Shaping an antibody interface on a methyltransferase

The starting design was an antibody Fv set against methylated-DNA--[protein]-cysteine S-methyltransferase, a DNA repair protein. Its heavy chain lay across the target's helices and neighbouring loops, while its light chain rested on loops. All structures and binding outcomes here were predicted by computer, and none was measured.

Target sequence: MKIKIIKKTPFGQMAVIWFISCDSPRICRILLSKPEWDAEDQAFDIYPNLQVTSSEEIDGVATAIKSFLEGENVIFSLENVALEQCSSFQKSVLLAEYQIPRGSISTYQLIARHLGVEKGARAVGNALATNPFPIIIPCHRAIRSDGTIGGFQGGIGMKKALLKKEGIYFDQRGRILSPRFYYEKEICGNV

Starting design: VH: QVQLQQWGAGLLKPSETLSLTCAVYGGSLDYSTLSWIRQPPGKGLEWIGEIFDNGITIYNPSLKSRVTMSVDTSKNQFSLKVSSVTAADTAVYFCARLDLLKLSDYVWGKGTTVTVSS VL: QSVLTQPPSASGTPGQRVSISCSGSSSNIGINVVWWYQQLPGTAPKLLIFNDKKRPSGVPDRFSGSKSGTSASLAISGLRSEDEADYYCAAKDNPTHAWVFGTGTKVTVL

This is the structural model for those sequences.
Amino acid sequence: MKIKIIKKTPFGQMAVIWFISCDSPRICRILLSKPEWDAEDQAFDIYPNLQVTSSEEIDGVATAIKSFLEGENVIFSLENVALEQCSSFQKSVLLAEYQIPRGSISTYQLIARHLGVEKGARAVGNALATNPFPIIIPCHRAIRSDGTIGGFQGGIGMKKALLKKEGIYFDQRGRILSPRFYYEKEICGNV
Amino acid sequence: QVQLQQWGAGLLKPSETLSLTCAVYGGSLDYSTLSWIRQPPGKGLEWIGEIFDNGITIYNPSLKSRVTMSVDTSKNQFSLKVSSVTAADTAVYFCARLDLLKLSDYVWGKGTTVTVSS
Amino acid sequence: QSVLTQPPSASGTPGQRVSISCSGSSSNIGINVVWWYQQLPGTAPKLLIFNDKKRPSGVPDRFSGSKSGTSASLAISGLRSEDEADYYCAAKDNPTHAWVFGTGTKVTVL
């Protein structure tokens, strides 16, 4: 297992955990810093024998992550993302989440319904909470159906800041302002 | 190397249903966004809709009431239906496949000319 | 129902630089990436630029994309006769969730 550390982001350190498979770099995990627990320390707690190294492909992904966190609009390629490590259900959730563009937002319930999983909002929320690839798969773009923000691996403060950079705001009660949710049934229709 | 082949009826009468199929060769539908785009004679491109790897569809709102897309993963094919056609639906129809594993790999079919007569 | 606006035509002589503008809004180009397509006469469009400025393998570096605010631009430097084609920008429009194409620009090489 190998680690690329991204030291200078607006949200602290990020870490890209990766390996080589069939001469191709594969990202198996992205770690976000948390209050009192930076991404490097998290990485070595989970993977005690990491080699600090990079490649041209991994440097490119790291640069794209940093640019995205600085406010640039980036669509990430999934080429180096090891989605094969995910269950079929989590992969379906991650792909549905990936397709939500910057400036749009959806809910766990709408994603579950679009995946054909009746009452699957909690299962979708859990799949996004354990997303191995935050930022590349933009799990900050899913919230609760009541319009409240929900959790995020980098903390709720980071989630709000990312959404604010994308033009999405919450009121004083913590509810989303003027939402038009991605994956609503019919663009003008009901869930 | 991915290639798309598309087919369907090219001559329709008003009120009929347009039905087109696109087959993907040299790759799977996994990790794909699959699209239909049309181009009326002498005019620009109009996006009709897309279907995601997970089966979810998004349609152009101006066409949404008349459009259905579907995918058949066992045949590596996806389809377009447009109901209640008029002369305004006369166009070249393209299918396209975007590879989410390599966004530069966005392959289009050669197009199918559809004419709606009187 | 947003439309991305492009000039209907642009022209240049071989070796010149031609720029094609693409104007949108804060709900499409302003927050979403711009894609560019080249359509040679009688053929299907092909991807020329994705993610505002990235070139697929096989696209010459004389094609470049840029974006500022709600507008994007495609530049063709070192213009060649094979560049005579129609060019379309595209971006996702957030209110409709739909891809919106530009009106198209015919490039003529004089």

The prefixes H: and L: mark the binder's heavy and light chains, and unprefixed residues belong to the target. Numbering runs sequentially along each chain.

In CDR-H3, H:Leu100 and H:Leu101 made backbone-to-backbone hydrogen bonds with Leu78 and Glu79. H:Tyr31, H:Phe52 and H:Ile56 met the helices, and the light chain reached Asn73, Ile75, Arg102 and Tyr182. Each step began from the best design so far, called the parent sequence.

Step 1 was H:N54Y, replacing a CDR-H2 asparagine that brushed Ser92, Leu95, Ala96, Gln99 and Leu115. The prediction: probably a worse binder. No reliable pose emerged, so it is only a guess that the ring was hard to accommodate in the loop as it then sat.

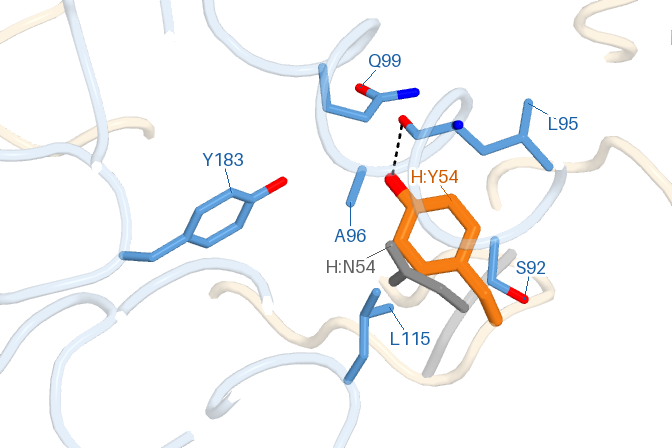
H:N54Y near Leu95, Ala96 and Leu115, with the old side chain gray, the new one orange and target residues blue. The close-ups each come from a single predicted structure, whose polar contacts are dashed; only those that persist from model to model count as bonds in the text.

Step 2 was H:Y31F/L:H97V. The tyrosine lay against Leu83, Lys91 and Leu95 and hydrogen-bonded to Lys91, while the histidine leaned on Tyr182. One would expect this variant to bind more weakly than the parent sequence. Its placement was uncertain, and losing either the hydroxyl or the histidine ring could have been responsible.

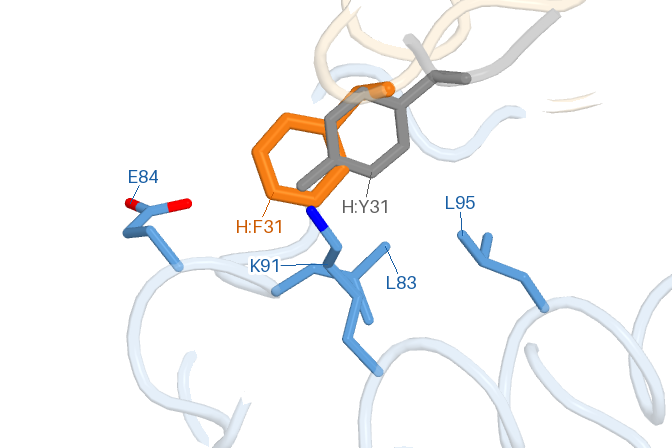
H:Y31F beside Leu83, Glu84, Lys91 and Leu95.

Step 3, H:I56N, changed a CDR-H2 isoleucine resting on His114 and Tyr183. With it, the binder was predicted to grip the target less well. The new contacts were unresolved, but asparagine may have given up nonpolar contact while keeping much of the bulk.

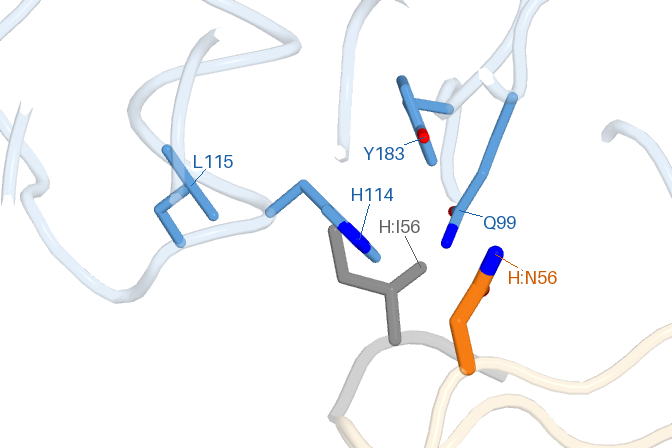
H:I56N near His114, Leu115 and Tyr183.

Step 4 was L:N51V in CDR-L2, where the asparagine touched Ile75 and hydrogen-bonded to its backbone. The computed verdict was probably weaker binding. There was no dependable structure, though valine's inability to make a side-chain hydrogen bond offered a plausible reason.

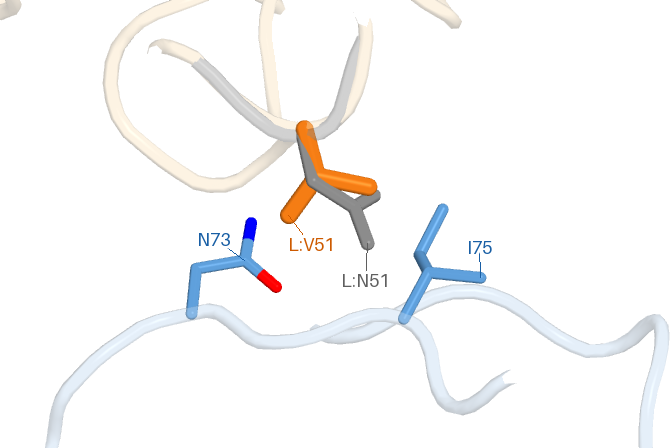
L:N51V beside Asn73 and Ile75, with the variant laid onto the earlier design's pose.

Step 5, H:I56G, removed the side chain that met His114 and Tyr183. One would expect this variant to bind far more tightly, and it became the parent sequence. Glycine only grazed His114, but H:Phe52 now packed against that histidine, H:Ile58 reached Tyr182, and H:Thr33 hydrogen-bonded to Gln99. H:Leu101 lost a backbone bond to Ser77. Since asparagine had fared poorly here, the benefit probably came from extra room or backbone freedom that let the neighbours settle.

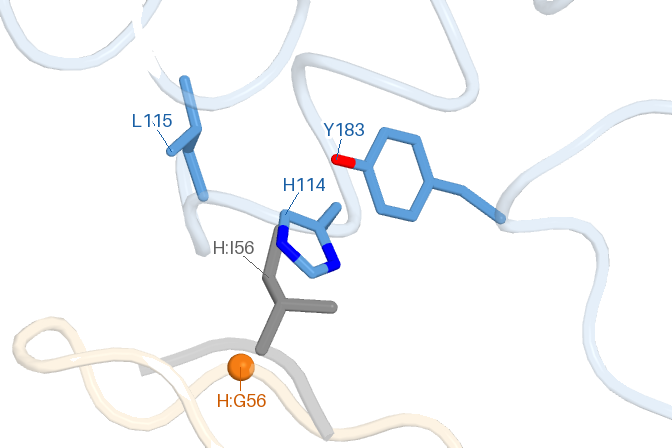
H:I56G with His114, Leu115 and Tyr183.

Step 6 was H:L100I/L:T96D. The leucine paired with the backbone of Leu78 and packed against Tyr98, and the threonine skimmed Arg180. With both replacements, the modelled grip was far worse, and the pose was uncertain. Isoleucine branches close to the backbone and may have disturbed the pairing, but the aspartate's effect could not be separated.

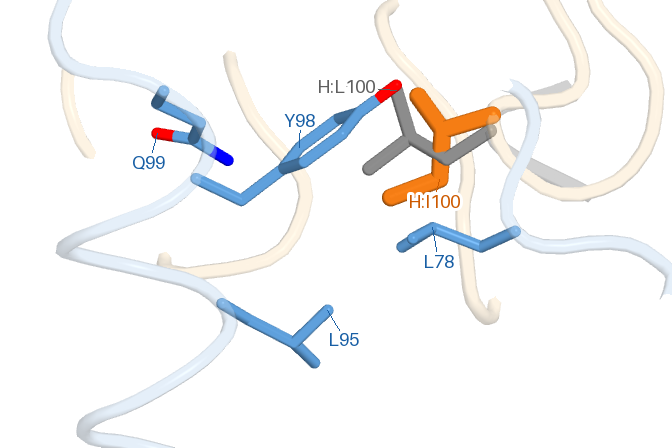
H:L100I among Leu78, Leu95, Tyr98 and Gln99.

Step 7, L:I31G, removed a CDR-L1 side chain lying against Arg102, Gly103 and Glu166. The prediction: probably a far worse binder. Glycine kept only a faint contact with Arg102, and a backbone bond to Ser77 shifted from H:Leu103 to H:Leu101. In this setting, apparently nothing made up for the lost packing.

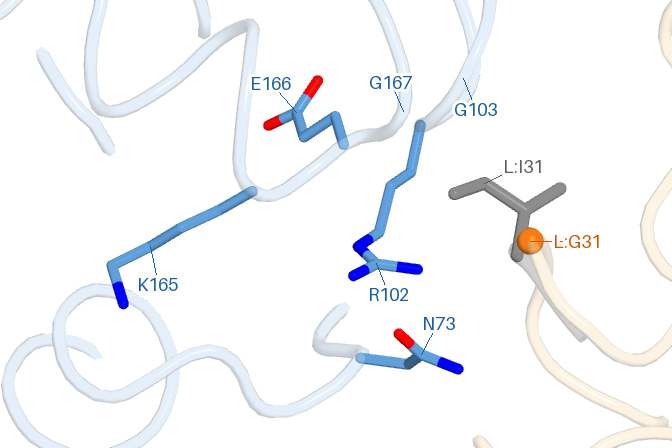
L:I31G near Asn73, Arg102, Gly103 and Glu166.

Step 8 was H:T33L, at the CDR-H1 threonine that hydrogen-bonded to Gln99. One would expect much weaker binding than from the parent sequence. The variant could not be placed reliably, but leucine lacks the hydroxyl and may also have crowded the glutamine.

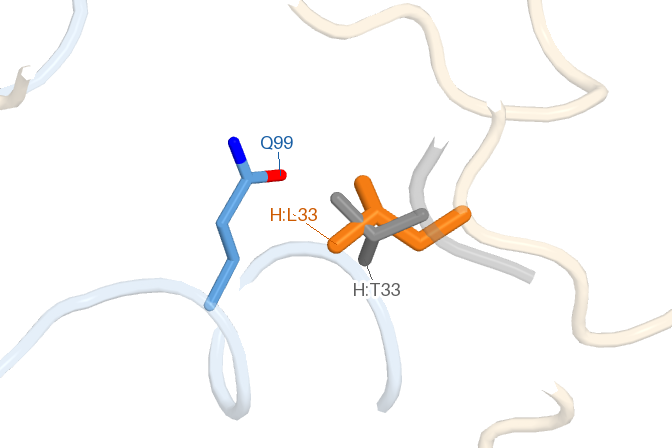
H:T33L beside Gln99.

Step 9, H:L101E, changed the leucine that packed against Leu78 and Glu79 and bonded to both backbones. With glutamate, the binder was predicted to hold the target far less well. No trustworthy pose resulted, although a negative charge beside Glu79 would plausibly be repelled.

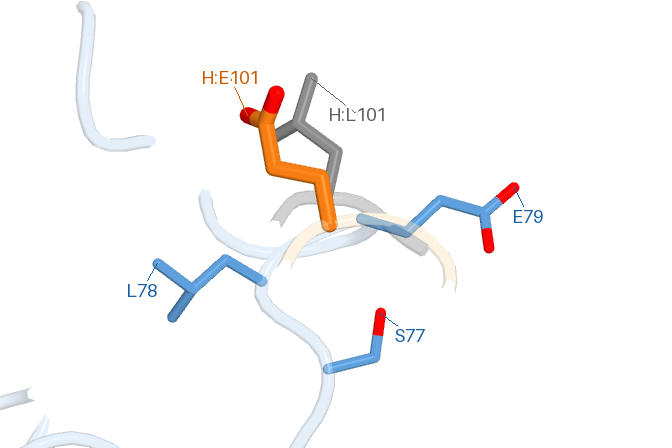
H:L101E alongside Ser77, Leu78 and Glu79.

Step 10, H:L101Y, put a ring in place of the same leucine against Leu78 and Glu79. The computed verdict was probably much weaker binding. The geometry was again unresolved, but tyrosine may have been too large to let the backbones pair.

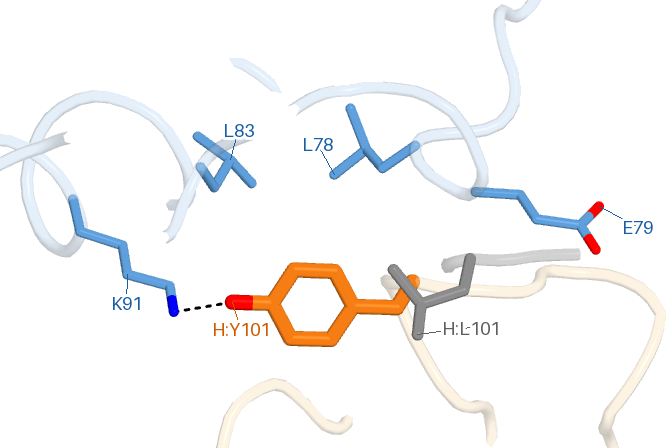
H:L101Y with Leu78, Glu79, Leu83 and Lys91.

Step 11 was H:Y31W, enlarging the CDR-H1 ring that met Leu83, Lys91 and Leu95. One would expect this variant to bind far more weakly. Without a dependable pose, a poor fit of tryptophan against these helical residues remained a conjecture.

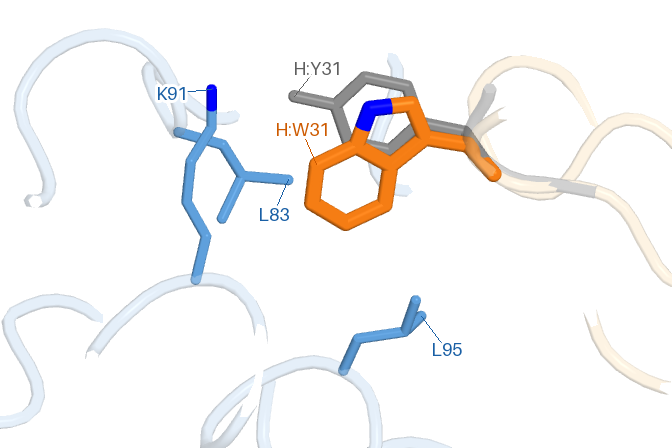
H:Y31W beside Leu83, Lys91 and Leu95.

Step 12 was H:N54S/H:I58V. The asparagine lightly touched His114 and Leu115, and the isoleucine rested on Tyr182. With this pair, the predicted grip was about the same, so the parent sequence stayed. Serine packed against His114 and hydrogen-bonded to it, and H:Phe52 gained Tyr182 and Tyr183, while valine scarcely reached Tyr182. Gains and losses may have cancelled.

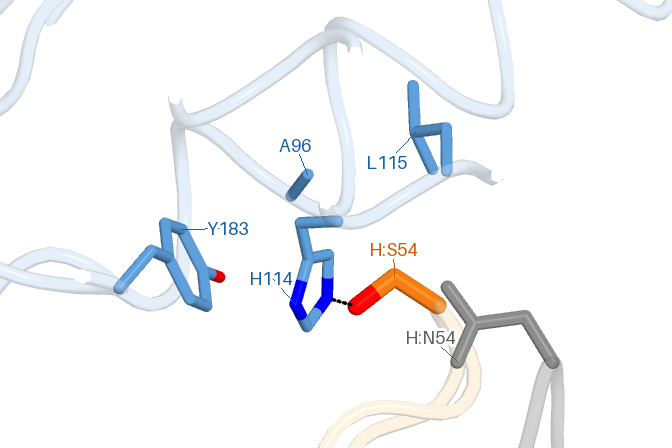
H:N54S near His114 and Leu115, with the old binder laid onto the new pose.

Step 13, L:P95S, replaced a CDR-L3 proline that grazed Arg180. The prediction: probably a better binder, and the replacement was carried forward. Serine made no lasting target contact, yet H:Phe52 gained Tyr183, and H:Asn54 bonded to His114 and packed against Leu115. Local contacts did not explain the gain, though releasing proline's backbone constraint may have let the Fv reseat.

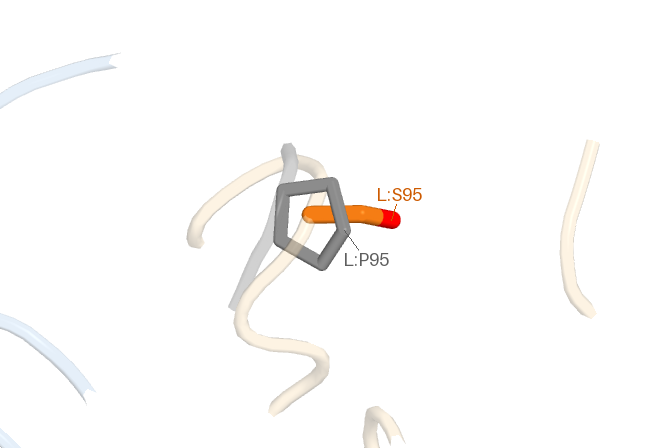
L:P95S, with no target residue close enough to be drawn.

Step 14 was H:L101I, exchanging the leucine on Leu78 and Glu79 for its isomer. One would expect far weaker binding than from the parent sequence. Isoleucine still touched both residues, but the backbone bond to Leu78 disappeared, as did the bonds from H:Leu103 to Ser77 and H:Thr33 to Gln99. Together with the glutamate and tyrosine results, this suggested that leucine's particular shape mattered.

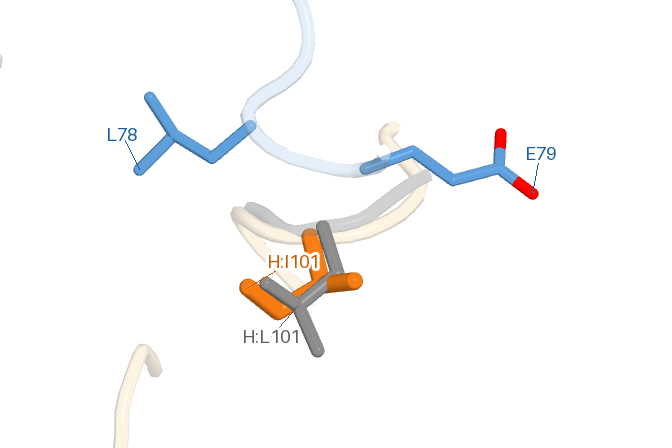
H:L101I against Leu78 and Glu79.

Step 15 was H:N54Y/L:N32Q. H:Asn54 was by now packed against His114 and Leu115 and bonded to the histidine, while L:Asn32 brushed Asn73, Pro101 and Arg102. With these replacements, the binder was predicted to grip better, and it became the parent sequence.

The tyrosine kept the asparagine's contacts and extended onto Leu95 and Ala96. The longer glutamine hydrogen-bonded to the backbone of Arg102, and L:Asn94 gained a bond to that of Gly103. In exchange, H:Thr33 lost its bond to Gln99, H:Leu101 its bond to Leu78, and H:Phe52 its packing with Tyr183. H:N54Y alone had fared worse in step 1, so perhaps H:Gly56 had since made room, but neither new replacement could be credited separately.

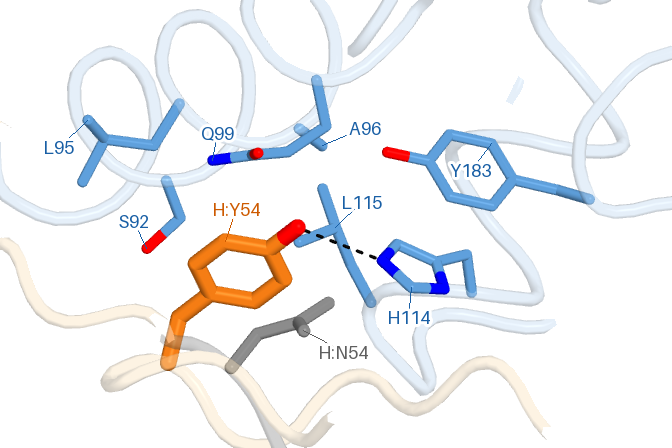
H:N54Y among Leu95, Ala96, His114 and Leu115.

Step 16, L:H97Y, changed the CDR-L3 histidine lying on Arg180 and Tyr182. The computed verdict was probably a neutral change, and it was not kept. Tyrosine additionally reached Phe181, Glu184 and Ile187, and CDR-H2 picked up Ile187 and Gly189, while L:Thr96 lost its backbone bond to Arg180. Contacts so near the target's possibly mobile chain end may have been worth little.

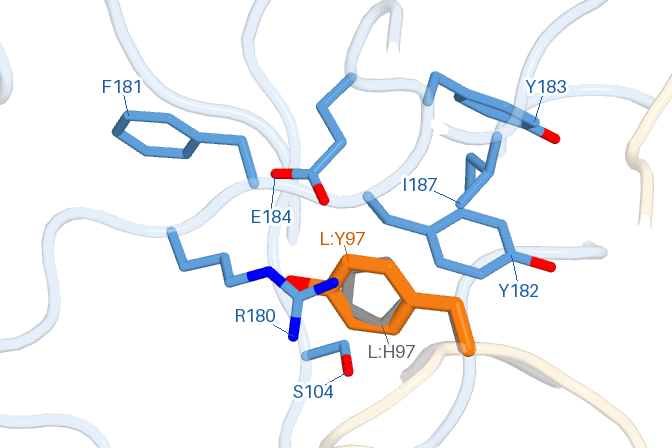
L:H97Y with Arg180, Phe181, Tyr182, Glu184 and Ile187.

Step 17 was L:I31G/L:H97Y. The isoleucine packed against Arg102 and Gly103 and bonded through its backbone to Asn73, and the histidine still lay on Arg180 and Tyr182. One would expect this variant to bind about as tightly as the parent sequence, which was retained. The wider contacts of step 16 returned, with added tyrosine hydrogen bonds to the backbones of Arg180 and Phe181. Glycine only skimmed Asn73 and Arg102, and other light-chain residues lost contacts with Ile75, Gly103 and Arg180. The tyrosine may have offset those losses, or the replacements kept since step 7 may have made L:Ile31 less important.

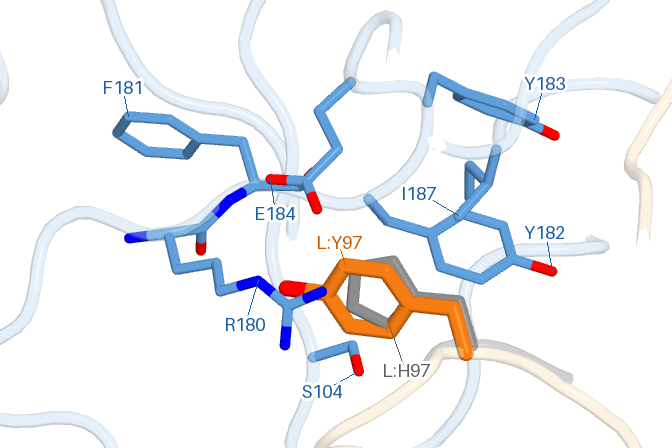
L:H97Y near Ser104, Arg180, Phe181 and Tyr182.

The best design overall came from step 15 and carried H:N54Y/H:I56G/L:N32Q/L:P95S. It was predicted to bind far better than the start, with a confidently modelled interface.

Final design: VH: QVQLQQWGAGLLKPSETLSLTCAVYGGSLDYSTLSWIRQPPGKGLEWIGEIFDYGGTIYNPSLKSRVTMSVDTSKNQFSLKVSSVTAADTAVYFCARLDLLKLSDYVWGKGTTVTVSS VL: QSVLTQPPSASGTPGQRVSISCSGSSSNIGIQVVWWYQQLPGTAPKLLIFNDKKRPSGVPDRFSGSKSGTSASLAISGLRSEDEADYYCAAKDNSTHAWVFGTGTKVTVL

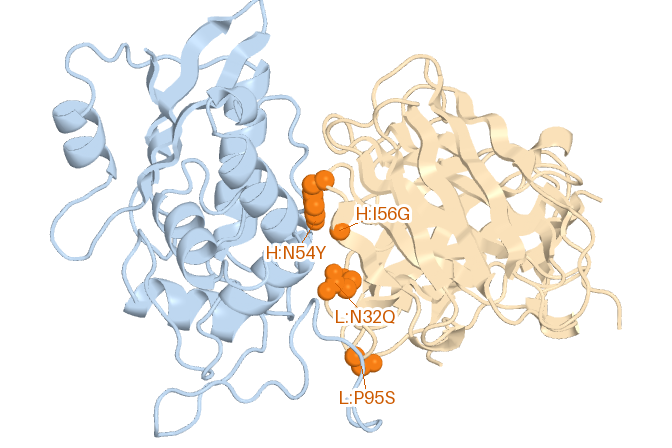
The final complex, with the target pale blue, the binder pale orange and side chains that differ from the start as orange spheres.

Against this target, the predictions favoured a CDR-H3 that paired backbones with Leu78 and Glu79 through H:Leu100 and H:Leu101, flanked by a salt bridge from H:Lys102 to Glu79. On the helices, they favoured aromatic packing from H:Tyr31 and H:Phe52, a small polar H:Thr33, and the absence of a side chain at H:Gly56. H:Tyr54 was favoured only in company with the other retained replacements. On the loops, the preferred light chain offered polar side chains to the target's backbone through L:Gln32, L:Asn51 and L:Asn94, kept the packing of L:Ile31, and had L:Ser95 in place of proline. Either histidine or tyrosine served at L:97.

The predictions argued against charge, a ring or early branching at H:101, a larger ring at H:31, and hydrophobic replacements at H:33 or L:51. Reaching further along the target's tail brought no clear predicted gain.